# Designing a minibinder against a DUF4332 protein

The target was a DUF4332 domain-containing protein from Paenibacillus.

Target sequence: MKNNKPPKLDLSTQERAALRKNKIKTSEIVHFTTDQLISLLSISEQRARELRARSEFQSIPSIGPKFAEDLIQLGYYSLDELRDKEGAVLFEELEKLCGVTIDPCVEDQFRLVIHYAGYPNSSKQWWDFTEERKKYRESSKDIQMKDK

Starting binder sequence: DLEELRDVKDKFDDYFGPDAFERNIEAVRAGELSEEKFLERLSIYKSRYGKPISPKALEAILALAQ

The predicted pose of the binder on its target:
């Protein structure tokens, strides 16, 4: 099932007006380059990067604006940048960044976006990665115990 | 508290994507998702937004999933 809802981007009044003037829907932002967004919306390069990244991440089924923000906070602005990453590693980095323990289902969202970087036509949801995560964590416990 | 229930739903969807709360409710009703797993997912309200779900709101949420 594809995510057909528009992304939540926290657009400014000026940004909304510029989209309206150019007859661009919020859902279409992902199809524009950063340079096009800078020109069309009269915004900074950094803001254009953020808008495009938030739009791209939220186009993935079962990915919301808060998790998209987490990816950006970790320094990722595209699915292509996630292609060679590991979900467990990114999850640990998020916990370190936030200074708190986070529910394991969030690791499944990392695994999902990495999957979409290689398989953009997938219909998978983040809960399809729960068994993979549990098996990984069980194997990590076994390795940890052996290395003691 | 209809206000707390809506906030829990909005924050759940902000994390897990549009309509995620409703889909999880429907999955529990259908026996496709356990209540235990749904409660685990709901815990993001505390872990990511710093707000424990009140027992009253939690009771209301689980009642929706019947």

All structures and binding changes described here were predicted by a computational model rather than observed in experiments.

## Helices 1 and 3 and their partners

With K37L/S43L, predicted binding improved greatly. The starting binder could not be placed reliably on the target, but this variant docked, with Leu37 against target Thr130 and Leu43 against target Asp103. Both substitutions replaced polar side chains on binder helix 3 with hydrophobic ones, which probably made that face easier to bury, although their separate contributions were unknown. The variant became the baseline, the design on which further substitutions were made.

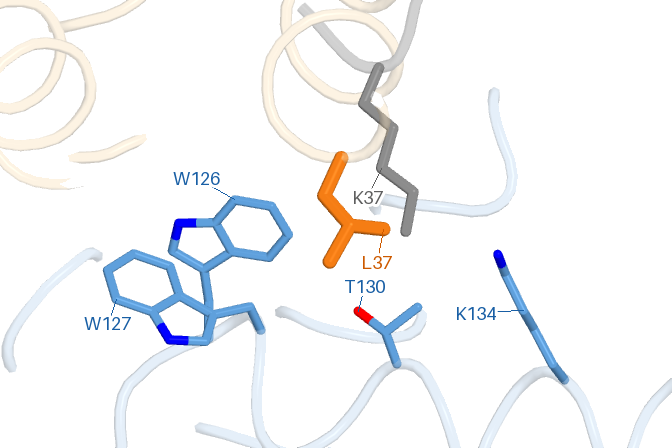
K37L is shown with the old side chain in gray, the new one in orange, and target Trp126, Trp127, Thr130 and Lys134 in blue. These views use one predicted model apiece and draw its polar contacts as dashes; a bond that most other predictions lack is treated as absent in the text.

Carrying Y15K/R41Q, the binder was predicted to bind worse than the baseline. On binder helix 1, Tyr15 had rested against target Lys66, Phe67 and Val106 and hydrogen-bonded to Asp70. Lysine kept a backbone bond to target Gly64 but traded the ring's contacts for target Gln109 and a salt bridge with Asp103. On helix 3, Gln41 lost arginine's hydrogen bond to target Gln109. The new interactions apparently did not repay these losses, and the pair was dropped.

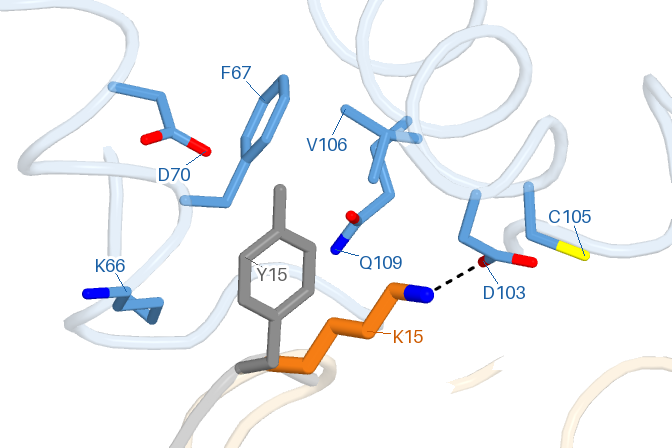
Y15K is shown with target Lys66, Phe67, Asp70, Asp103, Val106 and Gln109.

By the model's reckoning, the L37Y/I44L variant was about as good a binder as the baseline. Tyr37 reached beyond target Thr130 to Trp126, Trp127 and Lys134 and hydrogen-bonded to Glu131. Farther along helix 3, Leu44 settled against target Cys105, while binder Arg41 lost that contact. Position 37 thus seemed to accept an aromatic ring, but the pair brought no net gain, and the baseline stood.

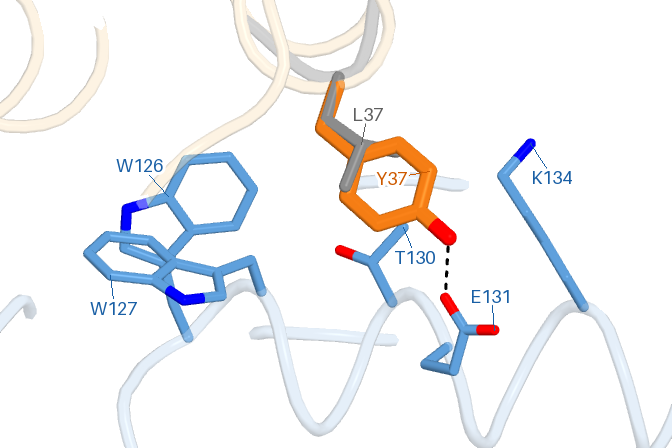
L37Y is shown with target Trp126, Trp127, Thr130, Glu131 and Lys134.

## Around target Trp127 and Lys66

A27E/S47N likely disfavored complex formation, and by a large predicted margin. Ala27 on binder helix 2 had lain against target Trp127, and Ser47 on helix 3 had grazed target Asp103. The variant had no dependable bound structure. A carboxylate may have been a poor neighbor for the tryptophan ring, but Asn47 could also have been responsible. Neither substitution was kept.

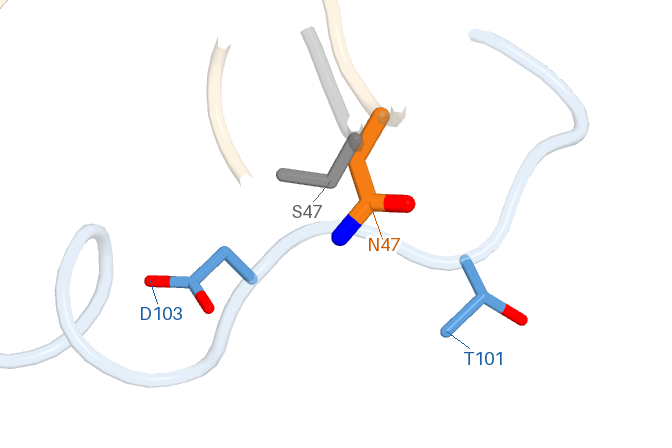
S47N is shown near target Thr101 and Asp103.

For D14E/Y49Q, predicted binding deteriorated sharply relative to the baseline. Both original residues had met target Lys66, Asp14 through a backbone hydrogen bond from helix 1 and Tyr49 through packing from helix 3. The model could no longer settle on a binding mode, and the pair was discarded. Glutamate preserved the charge and backbone groups, so loss of the ring was a plausible cause, though an unproven one.

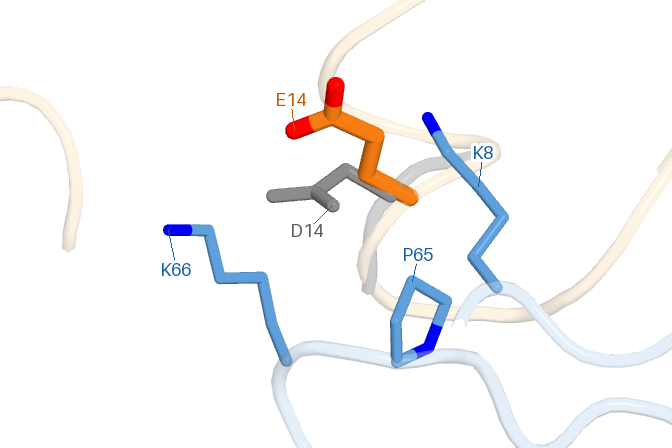
D14E is shown with target Lys8, Pro65 and Lys66.

The modelled interaction between the target and the D14W/L37K variant suffered severely. No reliable complex emerged, and the baseline was retained. Tryptophan added bulk beside the backbone bond to target Lys66, while lysine returned a charge to the position facing target Thr130. The starting binder had also carried Lys37 and docked uncertainly, which suggested a preference for a hydrophobic residue there without clearing Trp14 of blame.

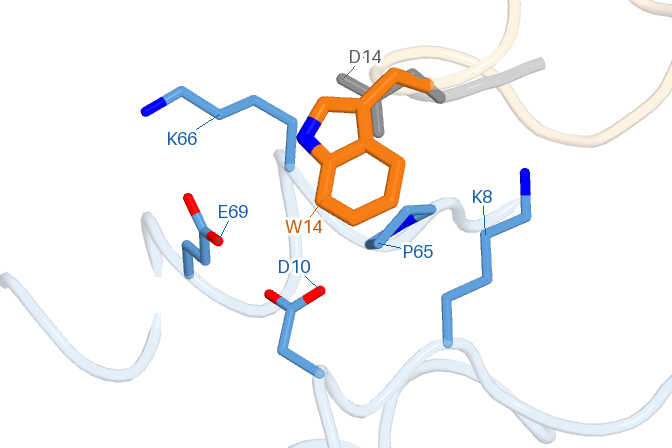
D14W is shown with target Lys8, Asp10, Pro65, Lys66 and Glu69.

With D13H/E32V, predicted binding held roughly steady. His13 on binder helix 1, like the aspartate before it, only brushed target Gly64 and Pro65. In the loop before helix 3, Val32 replaced a backbone hydrogen bond to target Trp127 with packing against the same residue, perhaps an even exchange. The substitutions were not carried forward.

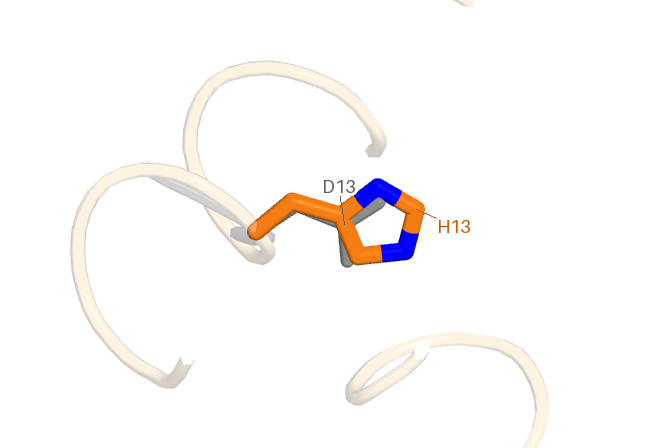
D13H is shown with no target residue close enough to be drawn.

## Around target Trp126, Lys8 and Lys5

Carrying F16E/N24Y, the binder was predicted to bind far worse than the baseline. Phe16, at the end of helix 1, had packed against target Gln109. Glu16 hydrogen-bonded to that residue instead and made a backbone bond to target Ile63. On helix 2, Tyr24 kept asparagine's hydrogen bond to target Trp126, added another to Ser62, and leaned on Trp126 and Trp127. These gains did not explain the result, which may have reflected the cost of burying a charge in place of a phenyl ring. The pair was dropped.

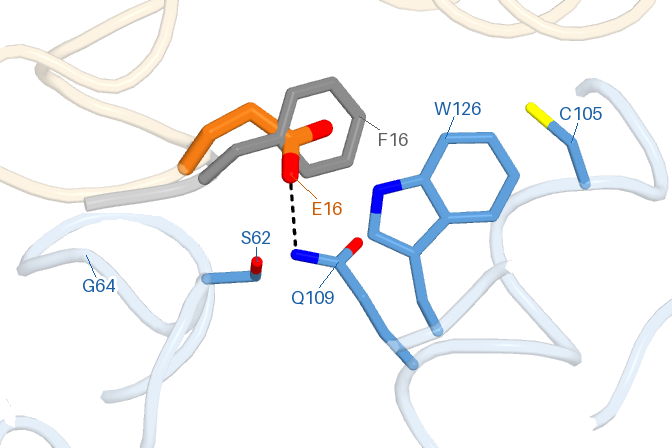
F16E is shown with target Ser62, Gly64, Cys105, Gln109 and Trp126.

By the model's reckoning, the D14N/S47L variant was a much weaker binder than the baseline. It found no convincing position on the target and was not kept. Asn14 removed a negative charge near target Lys8 and Lys66, while Leu47 put hydrophobic bulk where serine had skimmed target Asp103. Either could have been responsible.

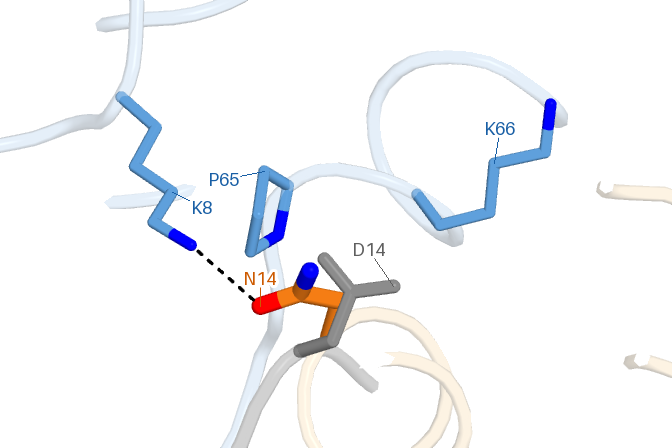
D14N is shown with target Lys8, Pro65 and Lys66.

D19E/A27D likely disfavored complex formation, and the predicted loss was large. Asp19, in the loop after helix 1, had formed a salt bridge with target Lys5 that the longer glutamate did not maintain. Asp27 lost alanine's contact with target Trp127, and binder Leu33 and Leu37 came away from target Trp126 and Thr130, respectively. This side of the interface appeared to have loosened, and the variant was set aside.

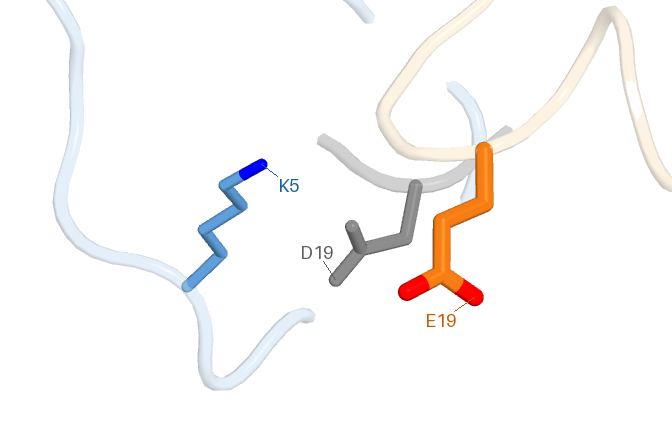
D19E is shown beside target Lys5.

## Helix 3 along target Asp103 and Cys105

For E40N/R41E, predicted binding persisted essentially unchanged relative to the baseline. Glu40 on helix 3 had only skirted the target near Asp103 and Cys105, as did Asn40. Glu41 gave up arginine's contacts with target Gln109 but still lay against Cys105 and Trp126, and it hydrogen-bonded to the latter. Tolerance of this reversal suggested that position 41 did not strictly need a positive charge. The baseline stayed in place.

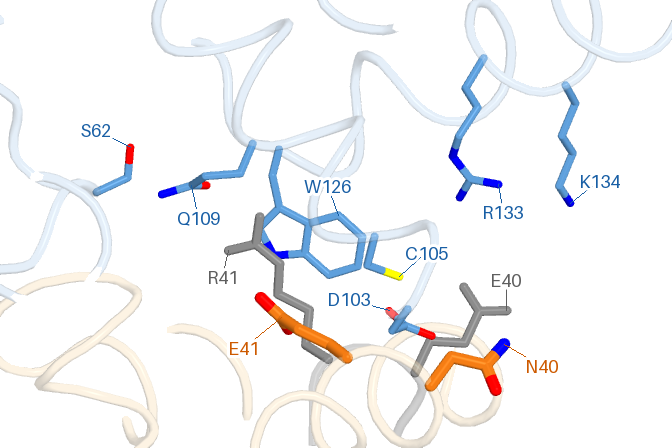
E40N/R41E is shown with target Asp103, Cys105, Gln109, Trp126 and Arg133.

The modelled interaction between the target and the P18Q/L43G variant benefited. Gln18, in a binder loop, lay against target Lys5 as proline had, whereas Gly43 surrendered most of leucine's contact with target Asp103. Nearby, however, binder Glu40 now packed against target Pro104 and Cys105, and binder Ile44 gained a backbone hydrogen bond to target Asp103. Removing a side chain may have let helix 3 sit closer, though neither substitution was tested alone. This variant became the baseline.

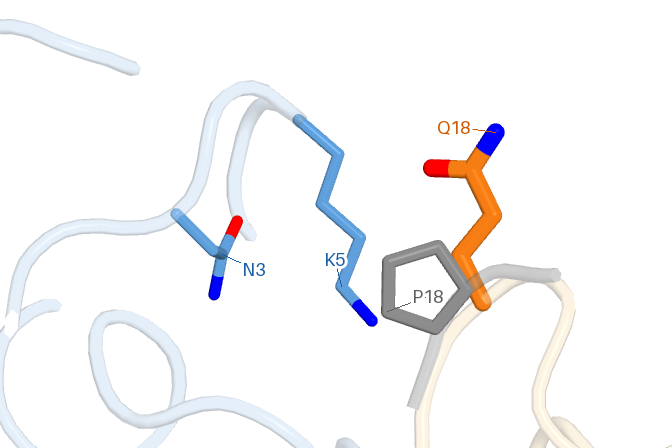
P18Q is shown with target Asn3 and Lys5.

With D13S/E40Q, predicted binding weakened greatly. In the new baseline, binder Glu40 had supplemented its packing with a hydrogen bond to the backbone of target Cys105 and a salt bridge with target Arg133. Gln40 lost all of these, while position 13 remained peripheral. Since Asn40 had been tolerated earlier, the carboxylate probably mattered only once it was engaged with the target. The pair was discarded.

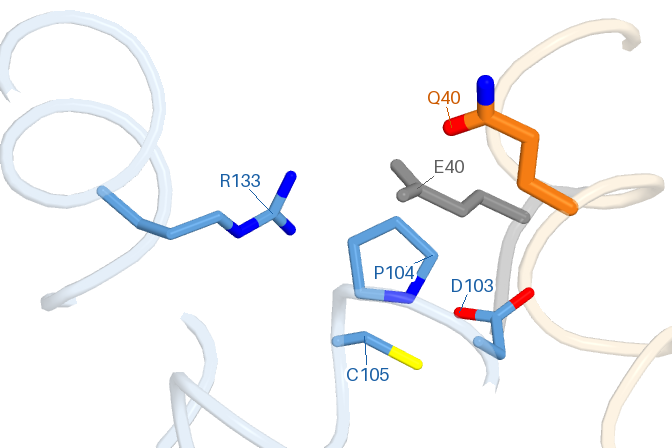
E40Q is shown with target Asp103, Pro104, Cys105 and Arg133.

Carrying G17Y/E40L, the binder was predicted to bind far worse than the baseline, and its placement became uncertain. Leucine could not reproduce glutamate's polar bonds to target Cys105 and Arg133. Binder Gly17 had passed close to target Ser62, Ile63 and Gly64, and tyrosine may have crowded them or strained its own loop. Neither substitution was retained.

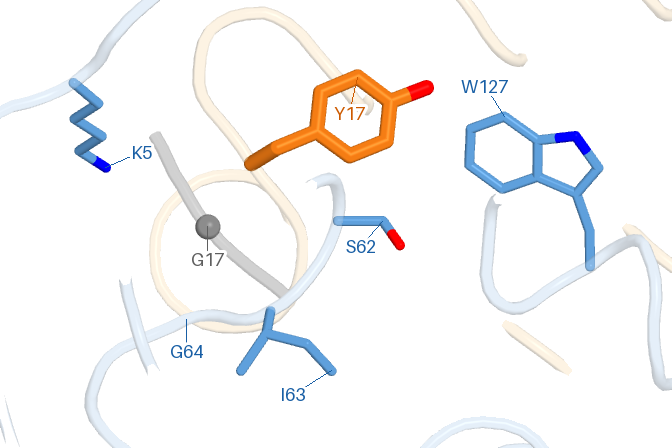
G17Y is shown with target Lys5, Ser62, Ile63, Gly64 and Trp127.

## Helices 2 and 3 at target Trp127 and Ile102

By the model's reckoning, the A27E/S47M variant was a far weaker binder than the baseline. Met47 exchanged serine's hydrogen bond to target Asp103 for packing against Ile102 and Asp103. Glu27 lost touch with target Trp127, and binder Asn24 and Leu33 also left the target's tryptophans. The variant was dropped, adding to the suspicion that an acid at position 27 was unwelcome.

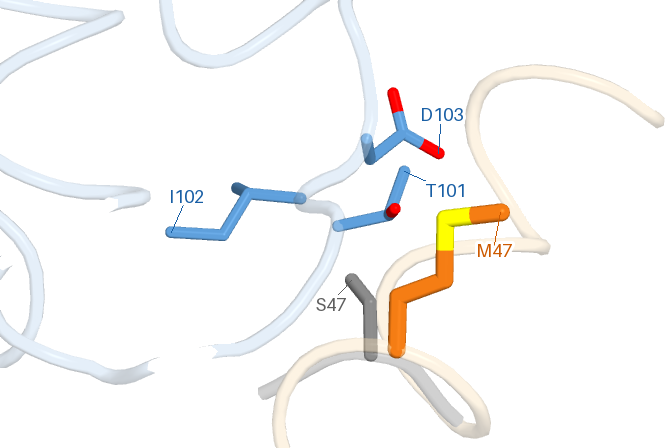
S47M is shown with target Thr101, Ile102 and Asp103.

A27Y/E32K likely left complex formation about the same, according to the model. Tyr27 rested against target Trp127 as alanine had, while Lys32 lost the backbone hydrogen bond to that residue. Position 27 apparently had room for a large side chain, so size alone was unlikely to explain the acidic variants. The baseline stood.

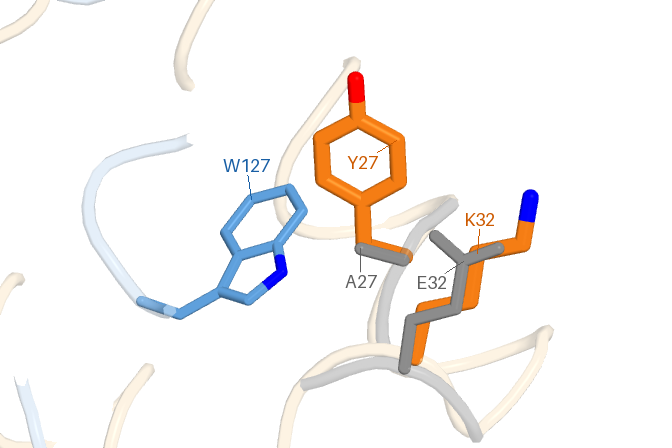
A27Y/E32K is shown beside target Trp127.

For A20S/A27R, predicted binding improved relative to the baseline. Neither alanine nor serine at position 20 on helix 2 made lasting contact with the target, and Arg27 continued to pack against target Trp127. A cation can interact favorably with an electron-rich indole ring, which would fit the poor showing of acids and the tolerance of tyrosine here. The contacts themselves showed no gain, however, and Ser20 could have contributed. The variant became the baseline.

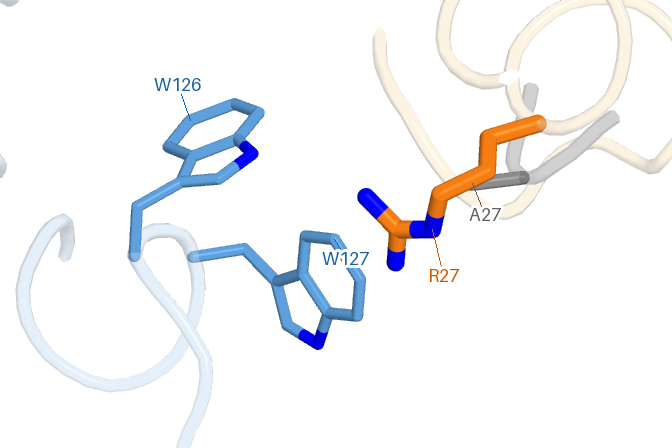
A27R is shown with target Trp126 and Trp127.

The modelled interaction between the target and the R27Q/R48F variant suffered badly. Gln27 no longer held target Trp127. On helix 3, Phe48 packed against target Ile102 and Val106 and removed a positive charge near Lys66, but forfeited arginine's salt bridge with target Asp70. Binder Glu40 also lost its packing against target Pro104 and its bond to Cys105. The added hydrophobic contact seemed insufficient compensation, and the pair was rejected.

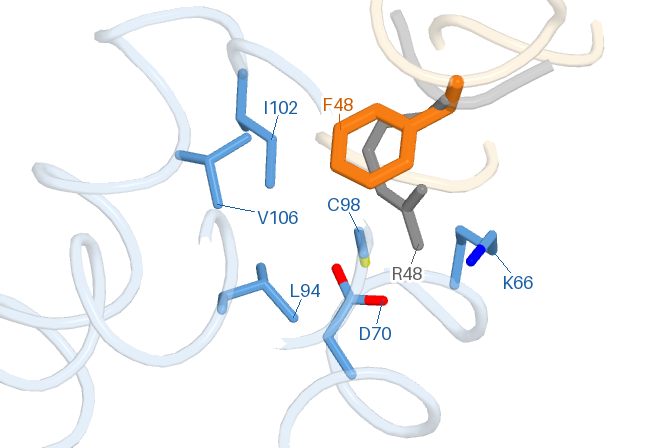
R48F is shown with target Lys66, Asp70, Leu94, Cys98, Ile102 and Val106.

## The interface as a whole

The best design carried P18Q/A20S/A27R/K37L/S43G relative to the starting binder. It was predicted to bind far better than the start, through a confidently modelled interface.

Final binder sequence: DLEELRDVKDKFDDYFGQDSFERNIERVRAGELSEELFLERLGIYKSRYGKPISPKALEAILALAQ

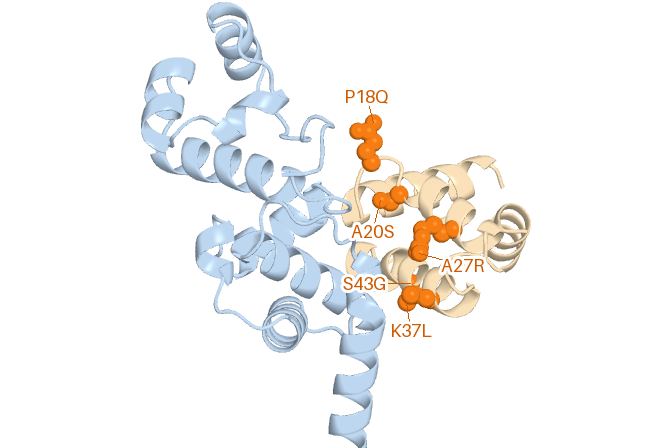
The final complex is shown with the target in pale blue, the binder in pale orange, and side chains that differ from the start as orange spheres.

On helix 1 and the following loop, the predictions favored keeping aromatic residues at positions 15 and 16, with Tyr15 against target Lys66, Phe67, Val106 and Asp70, and Phe16 against target Gln109. They also favored short acids on either side, Asp14 near target Lys66 and Asp19 paired with target Lys5. Target Trp126 appeared to suit hydrophobic partners, binder Leu33 and Leu37, while target Trp127 seemed best served by arginine at position 27.

Along helix 3, the favored arrangement combined minimal bulk at position 43 with Glu40 bridging to target Arg133, a small Ser47 bonding to target Asp103, Arg48 pairing with target Asp70, and Tyr49 covering target Lys66. Binder positions 13, 32 and 41 appeared more permissive.

The predictions argued against acids at position 27, lysine at 37, charged replacements for the rings at 15 and 16, larger residues at 47, and the removal of established salt bridges. Because every variant carried two substitutions, each of these preferences remained an inference.